# Shaping a minibinder for a mycobacterial MarR-type protein

How can a small protein cover an oily surface while also satisfying the charges scattered along it? That is the problem posed by this HTH MarR-type domain-containing protein from Mycobacterium. Its largely helical site mixes leucines, methionines and phenylalanines with arginines, histidines and acids. All structures and binding outcomes here come from computation rather than measurement.

Target sequence: MGVSAAAITYLVERMVDSGHLLREVDPADRRRVKLRMSEAGIDVARGFFTPLAEHARHSMAELTDDDLRTAHRVFTALTGAIQTFLAELEHR

Starting 66-residue binder: QSEEESSAFGAFEEALEEGDDESEAAIEKLIAAEAIKTGRVASPEVRALILKVMDSFVRAELRRRQ

Co-folded model of the target and the binder:
């Protein structure tokens, strides 16, 4: 079960090493470390997501508002299903 | 910068403010971006993050149409 957590940890460590994420002491709990986006991380995210969001918007242009509301419900349901399944595996 | 480019980034900025106080949603999107760039998308946790990103595009479009 640690294998799937390892994938997130690996990606986070890559972004900290590149300076896109910052590890900071949690002011509410000094033993915990929080993540914060650096200005470089924000810039990278902007460069990646601006064109992707534009493509997504154009691809959705002919969908109705009801289509989009349905899509939101589907994405929410599937995300929750994966998270519930992973939580069950982690507790076995 | 174009109005469309500003609008698309505005949806991203709204996601930054939508999450918890420490921009959790924004960090999740950055992680998803790194996963996509490196092709490390097999993990179910990463796939769940990608679904959240896709949903954020849907929600941003609904807000834009209002």
């Amino acid at each position: 079960m640690g294998v799937s957590a390892a994938a997130i940890t690996y990606l986070v460590e890559r972004m900290v090493d590149s300076g896109h994420l910052l590890r900071e002491v949690d002011p509410a709990d000094r033993r915990r470390v929080k993540l914060r986006m650096s200005e470089a991380g924000i810039d990278v995210a902007r460069g990646f997501f601006t064109p992707l969001a534009e493509h997504a918007r154009h691809s959705m242009a002919e969908l109705t508002d009801d289509d989009l509301r349905t899509a939101h419900r589907v994405f929410t349901a599937l995300t929750g299903a994966i998270q519930t399944f992973l939580a069950e595996l982690e507790h076995r | 910068q174009s109005e469309e480019e500003s609008s698309a980034f505005g949806a991203f900025e709204e996601a930054l403010e939508e999450g918890d106080d420490e921009s959790e949603a924004a960090i999740e999107k950055l992680i998803a971006a790194e996963a996509i760039k490196t092709g490390r998308v097999a993990s179910p946790e990463v796939r769940a993050l990608i679904l959240k990103v896709m949903d954020s595009f849907v929600r941003a479009e609904l807000r834009r149409r209002q």

Each step edits the current lead, the best binder so far, and is judged against it.

## 1. Is F12G+E45R a predicted downgrade from the current lead?

No, it is essentially a lateral move, and the lead stays. Gly12 gives up the contacts that the binder's Phe12 makes with target Ala45 and Phe49. At the start of binder helix 3, Arg45 still lies against target Ser4, Ile8 and Leu86, but loses the hydrogen bond to Ser4. These interactions appear dispensable, at least together.

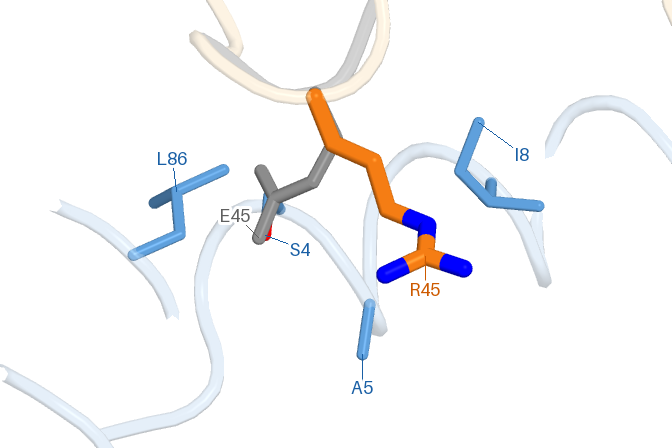
E45R beside target Ser4, Ile8 and Leu86, with the old side chain gray, the new one orange and target residues blue. Throughout, dashed lines are the polar contacts of just the one model drawn; the text goes by what most predictions agree on, which may be fewer bonds.

## 2. Should I expect F9Q+A33P to boost binding?

No, expect a steep decline, with no reliable bound arrangement. In the lead, the binder's loop residue Phe9 touches target Arg46, and Ala33 in helix 2 sits against target Phe48 and Phe49. Proline lacks the backbone hydrogen a helix needs, so it may distort this segment, though Gln9 could also contribute.

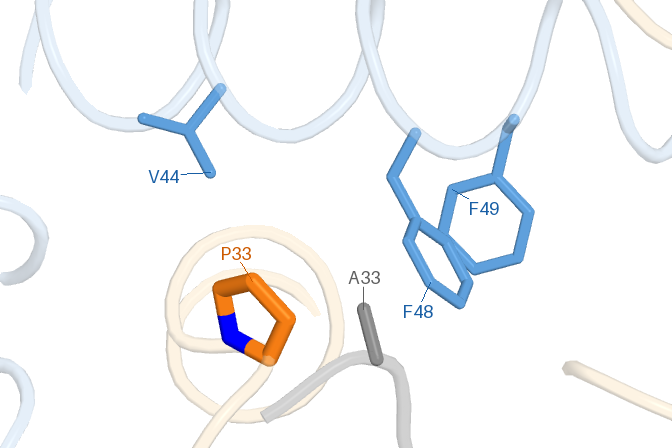
A33P, laid onto the earlier design's pose, with target Val44, Phe48 and Phe49.

## 3. Does the V46L+A48S variant lose affinity for the target?

Yes, a large loss is predicted. In binder helix 3, Leu46 reaches target Ile8 and Leu11, which valine only grazes, while binder Ala35 loses contact with that same Leu11. Ser48 keeps alanine's contact with target Ile82. Crowding by the leucine or a hydroxyl against an oily neighbor could be responsible.

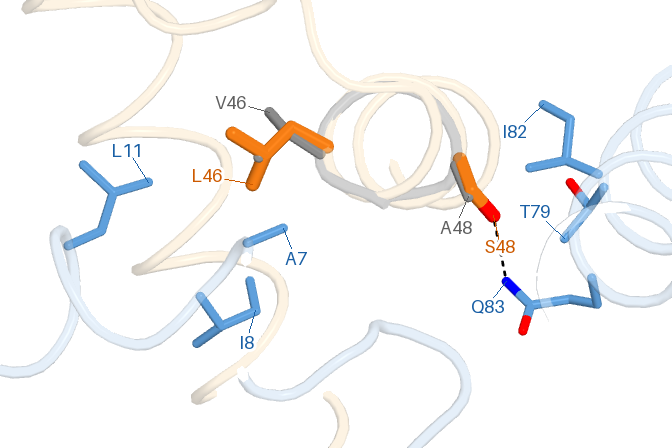
V46L+A48S near target Ile8, Leu11 and Ile82.

## 4. After F9S+A26F+D55V, how well does this binder bind?

Probably far less well than before. Binder Ser9 lets go of target Arg46, while Phe26 in helix 2 makes fuller contact with target Met37. In helix 3, Val55 still touches target His72 and Phe75, but cannot make aspartate's hydrogen bond to the histidine. That missing polar partner is one plausible cause.

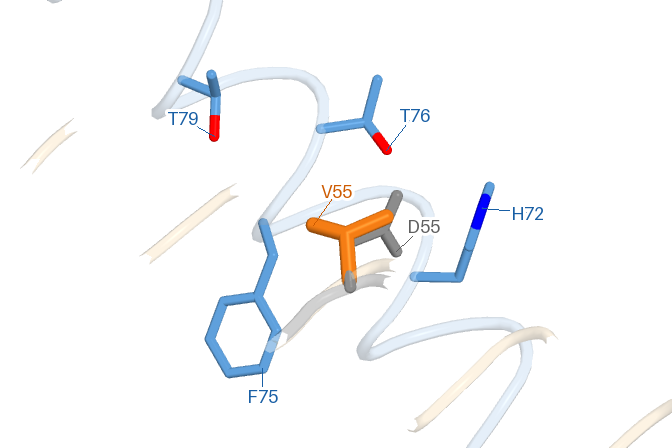
D55V beside target His72 and Phe75.

## 5. Should A26W+S43H+D55Y be considered a downgrade?

Yes, it is a large predicted downgrade. The binder's Trp26 settles against target Met37, and His43, in the loop before helix 3, gains contact with target Ala7. Tyr55 retains target Phe75 but loses His72 altogether. Added bulk evidently does not compensate, and the histidine again lacks its hydrogen bond.

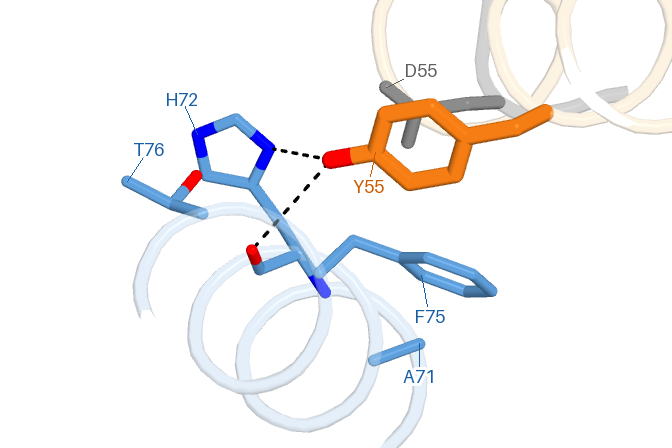
D55Y with target His72 and Phe75.

## 6. Should I expect stronger binding from A33F+K52T+R59N?

No, expect a decline. Binder Phe33 adds target Val44 to its contacts with Phe48 and Phe49, but binder Lys37 loses Phe48, suggesting that the ring displaces a neighbor. In helix 3, the shorter Thr52 and Asn59 hardly reach target Thr79 and His72, which their longer predecessors lie against.

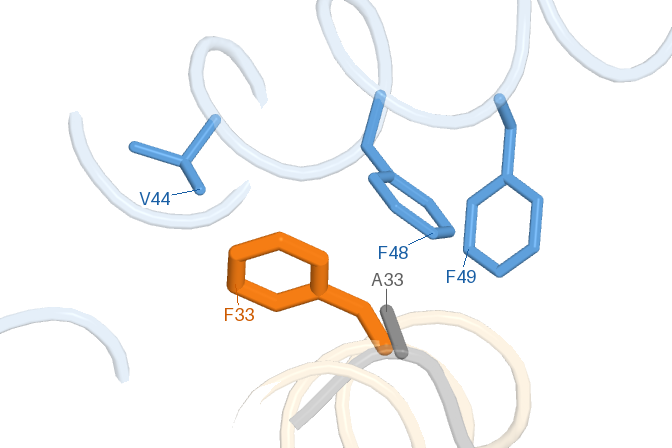
A33F among target Val44, Phe48 and Phe49.

## 7. Does F9W+K29V+R65H cost the binder affinity?

No, predicted affinity is preserved, and the lead is unchanged. Binder Trp9 shifts from target Arg46 to Phe49 and Thr50, and Val29 keeps lysine's contact with target Phe49. Near the binder's end, Arg65 forms a salt bridge to target Asp65 and hydrogen bonds to the target backbone at Met60 and Leu63. His65 replaces these with a hydrogen bond to Asp65, which may be enough.

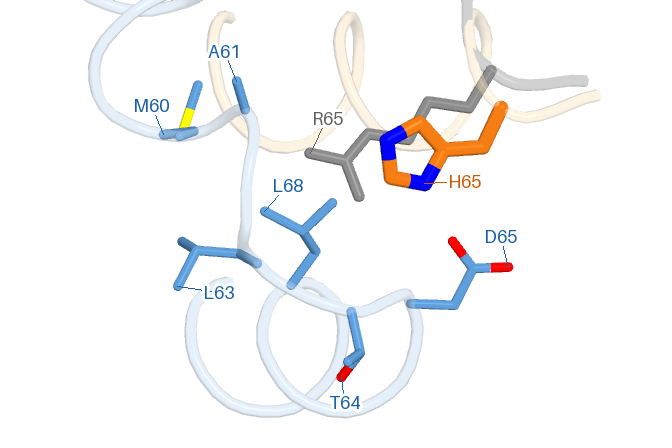
R65H near target Met60, Leu63 and Asp65.

## 8. How well does the binder bind after F9Q+L51K+D55S?

Probably much less well. Binder Gln9 finds no lasting partner. Lys51 abandons target Phe75 and Leu78, an oily patch suited to the original leucine and presumably unwelcoming to a charge. Ser55 keeps target Phe75 but loses the hydrogen bond to His72, so helix 3 gives up both polar and nonpolar contacts.

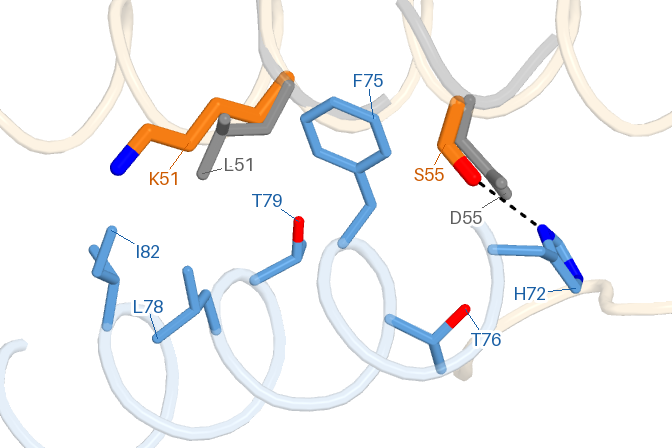
L51K+D55S with target His72, Phe75 and Leu78.

## 9. Would A8G+F57E+R59L count as a downgrade?

No, it is a predicted upgrade and becomes the current lead. Binder Gly8 sheds only glancing contacts. Glu57 keeps just target Ala53, whereas phenylalanine also touches Phe49, Leu52 and Ala56. Leu59 takes over arginine's contact with target His72, and binder Phe12 gains target Met37 and Arg46.

Less packing at position 57 does not readily explain a gain. The altered charge might suit the target's nearby arginines, but no edit can be credited alone.

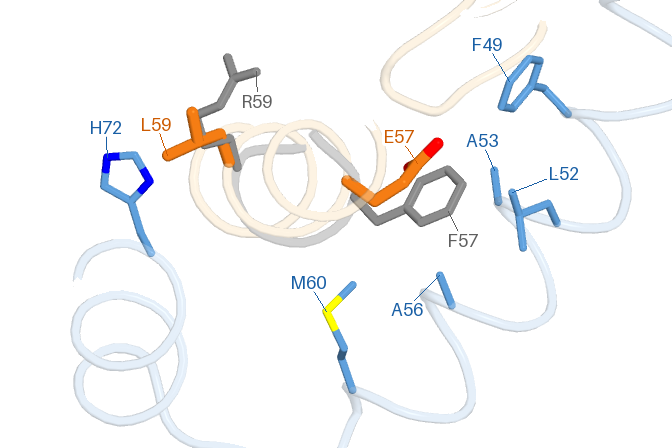
F57E+R59L near target Phe49, Ala53 and His72.

## 10. Is A26G+V58T+L62E likely to boost binding?

No, expect a sharp decline. Binder Gly26 mostly withdraws from target Met37 and may loosen helix 2. Thr58 keeps target Leu68 but loses Phe75. Glu62 also stays on Leu68 and gains a salt bridge to target Arg69. That bridge apparently cannot offset the changes, which make this face of helix 3 more polar.

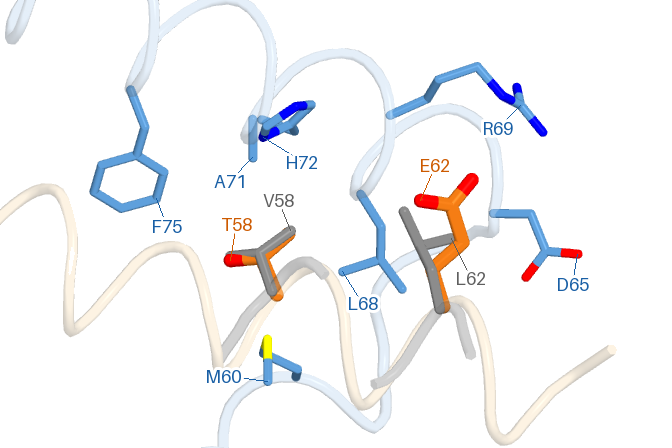
V58T+L62E beside target Leu68, Arg69 and Phe75.

## 11. Does the E34D+L49R variant lose affinity?

Yes, the modelled loss is large. In binder helix 2, Asp34 keeps the salt bridge to target Arg14 and contact with Met15, but no longer reaches Leu11. Binder Arg49 brings a charge against target Ile8, which leucine only brushes. Either change could hurt, and keeping the bridge is not sufficient.

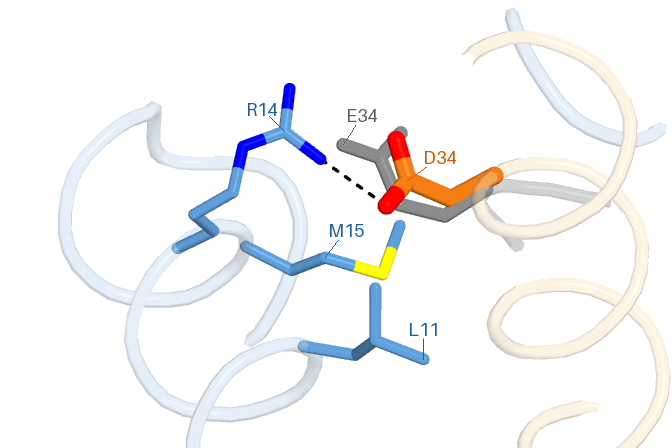
E34D with target Leu11, Arg14 and Met15.

## 12. After A35M+T38S+E57W, how does binding compare?

It is probably far weaker. Binder Met35 touches target Leu11 as alanine does, while Ser38 loses threonine's faint contact there. Trp57 restores packing against target Phe49, Leu52 and Ala56, yet binder Phe12 loses target Met37, Arg46 and Phe49. The larger side chains may disturb how the binder sits.

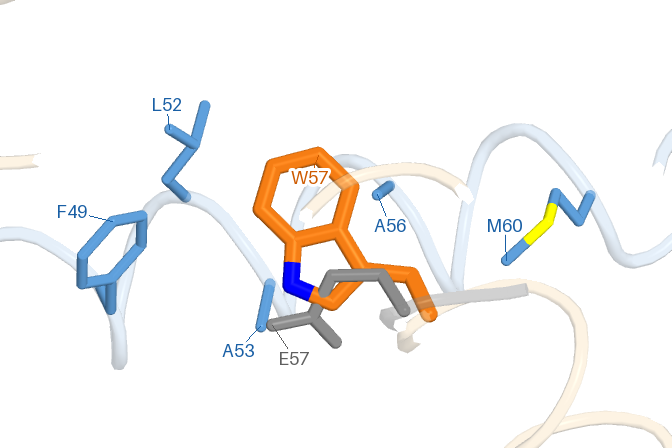
E57W against target Phe49, Leu52, Ala53 and Ala56.

## 13. Is D20S+L30V+S43Q a downgrade from the current lead?

Yes, it is a predicted downgrade. In binder helix 2, Leu30 spans target Met15, Leu21, Met37, Gly41 and Ala45, while Val30 reaches only the methionines. Binder Ser20 loses a marginal contact with target Met37, and Gln43 gains target Ala7. An underfilled pocket around Val30 seems the likeliest cause.

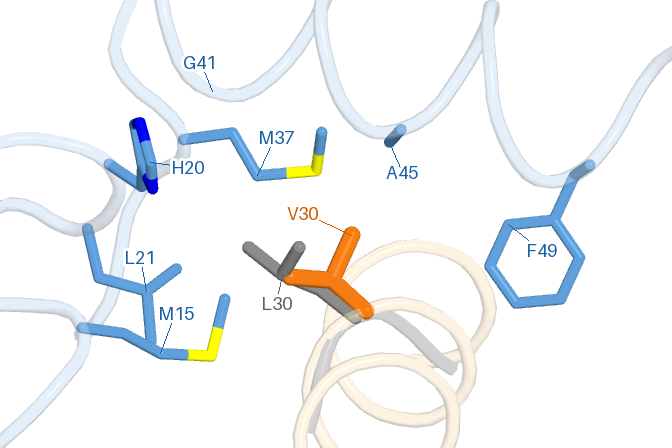
L30V amid target Met15, Leu21, Met37 and Ala45.

## 14. Should I expect A26Q+E34R+V53I to improve binding?

No, expect weaker binding. Binder Arg34 preserves contact with target Leu11 and Met15, but replaces the salt bridge to Arg14 with a probably unfavorable like charge. Binder Gln26 scarcely reaches target Met37, while Ile53 keeps valine's contact with target Phe49.

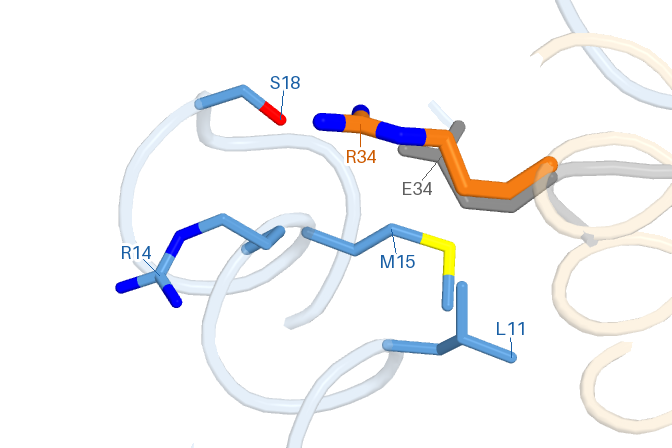
E34R beside target Leu11, Arg14 and Met15.

## 15. Is affinity lost with F9A+A26V?

No, predicted affinity holds, and the lead stays. Binder Phe9, which now rests on target Ala53 and Glu54, becomes an alanine with no persistent contact. Val26 touches target Met37 just as alanine does. This lead seems not to need the ring at position 9.

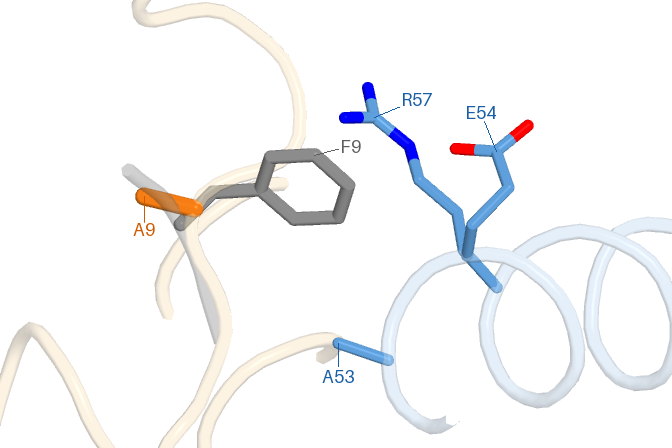
F9A near target Ala53 and Glu54.

## 16. After A26I+L30Q+I31A, how well does this binder bind?

Probably far less well. Binder Ile26 only skims target Met37. Gln30 puts a polar amide into leucine's pocket and loses target Leu21 and Gly41. Ala31 keeps target Leu11 but gives up isoleucine's contacts with Val12 and Met15. Together, the edits likely hollow out the hydrophobic face of helix 2.

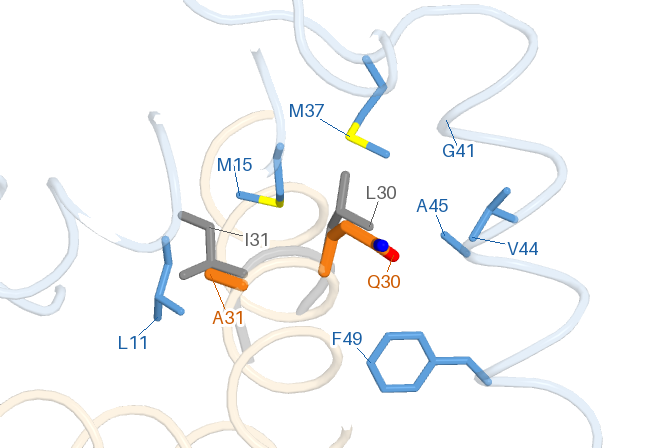
L30Q+I31A with target Leu11, Met15 and Met37.

## 17. Should E34K+A35L be considered a downgrade?

Yes, a large one is predicted. Binder Lys34 retains target Met15 but loses both Leu11 and the salt bridge to Arg14. Leu35 gains no partner beyond target Leu11. Charge reversal and crowding are both plausible causes, in keeping with the earlier edits at these positions.

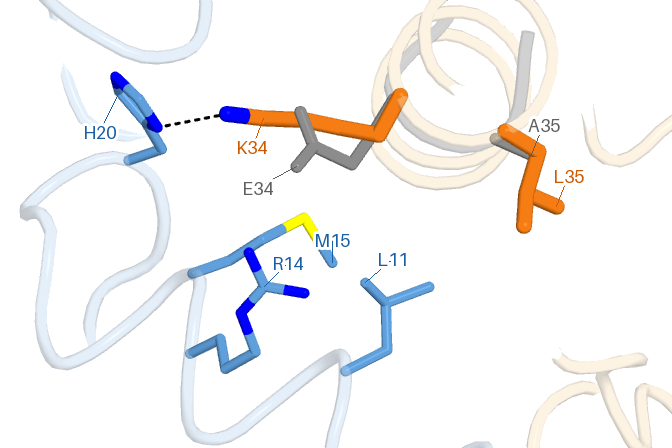
E34K+A35L near target Leu11, Arg14 and Met15.

## 18. Should I expect R40K+S43E to boost binding?

Yes, a boost is likely, and this variant becomes the current lead. In the binder loop between helices 2 and 3, Lys40 loses arginine's hydrogen bond to target Tyr10, but still lies along Tyr10 and Leu11 and adds Ala7. Glu43 also meets target Ala7. Binder Glu45 trades target Leu86 for Ile8 and a hydrogen bond to the Ala7 backbone. The pair may seat the loop more snugly.

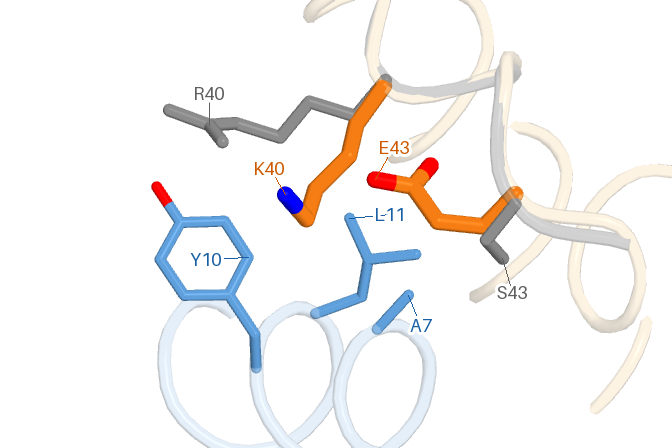
R40K+S43E beside target Ala7, Tyr10 and Leu11.

## 19. Does the L51F+R64E variant lose affinity?

Yes, predicted affinity falls. Binder Phe51 keeps target Phe75 and Leu78 and adds Ile82. Binder Glu64 removes the like-charge pairing with target Arg57, but forms no steady contact in its place. Both changes look reasonable, and the contacts do not explain the decline.

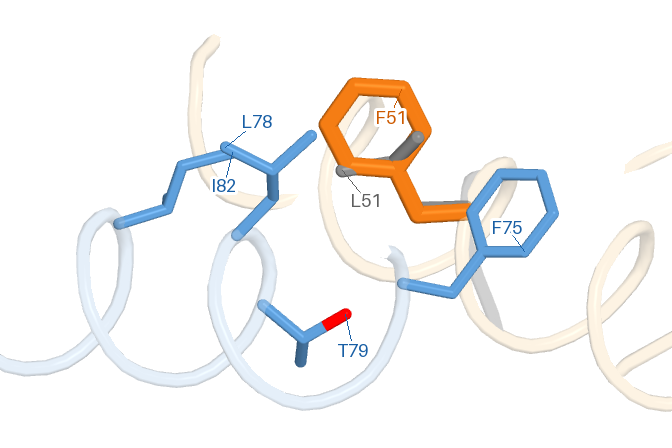
L51F among target Phe75, Leu78 and Ile82.

## Which design comes out best?

The lead from step 18 ranks highest, carrying A8G+F57E+R59L and R40K+S43E. It has a confidently modelled interface and is predicted to bind better than the starting design.

Final binder: QSEEESSGFGAFEEALEEGDDESEAAIEKLIAAEAIKTGKVAEPEVRALILKVMDSEVLAELRRRQ

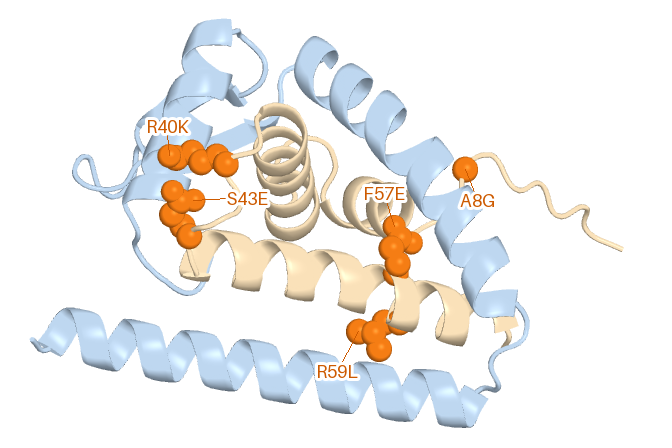
The final complex, with the target pale blue, the binder pale orange and side chains that differ from the start as orange spheres.

## What does this target want from a binder?

The predictions favor closely fitted hydrophobic faces on binder helices 2 and 3, though grouped edits leave each position's role an inference. On helix 2, they favor Leu30 and Ile31 around target Met15, small alanines at 33 and 35, and Glu34, which both pairs with target Arg14 and reaches Leu11.

On helix 3, they favor aliphatic Leu51, Val58 and Leu62 along target Leu78, Phe75 and Leu68, with Asp55 hydrogen-bonding to target His72. Binder Glu57 and Leu59 belong to one favored set of edits, and the loop residues Lys40 and Glu43, against target Ala7, form another. Binder positions 9, 12, 29, 45 and 65 tolerate at least some change.

The predictions disfavor proline within helix 2, positive charge facing target Arg14, polar replacements on the oily faces, and bulk added merely to gain contact.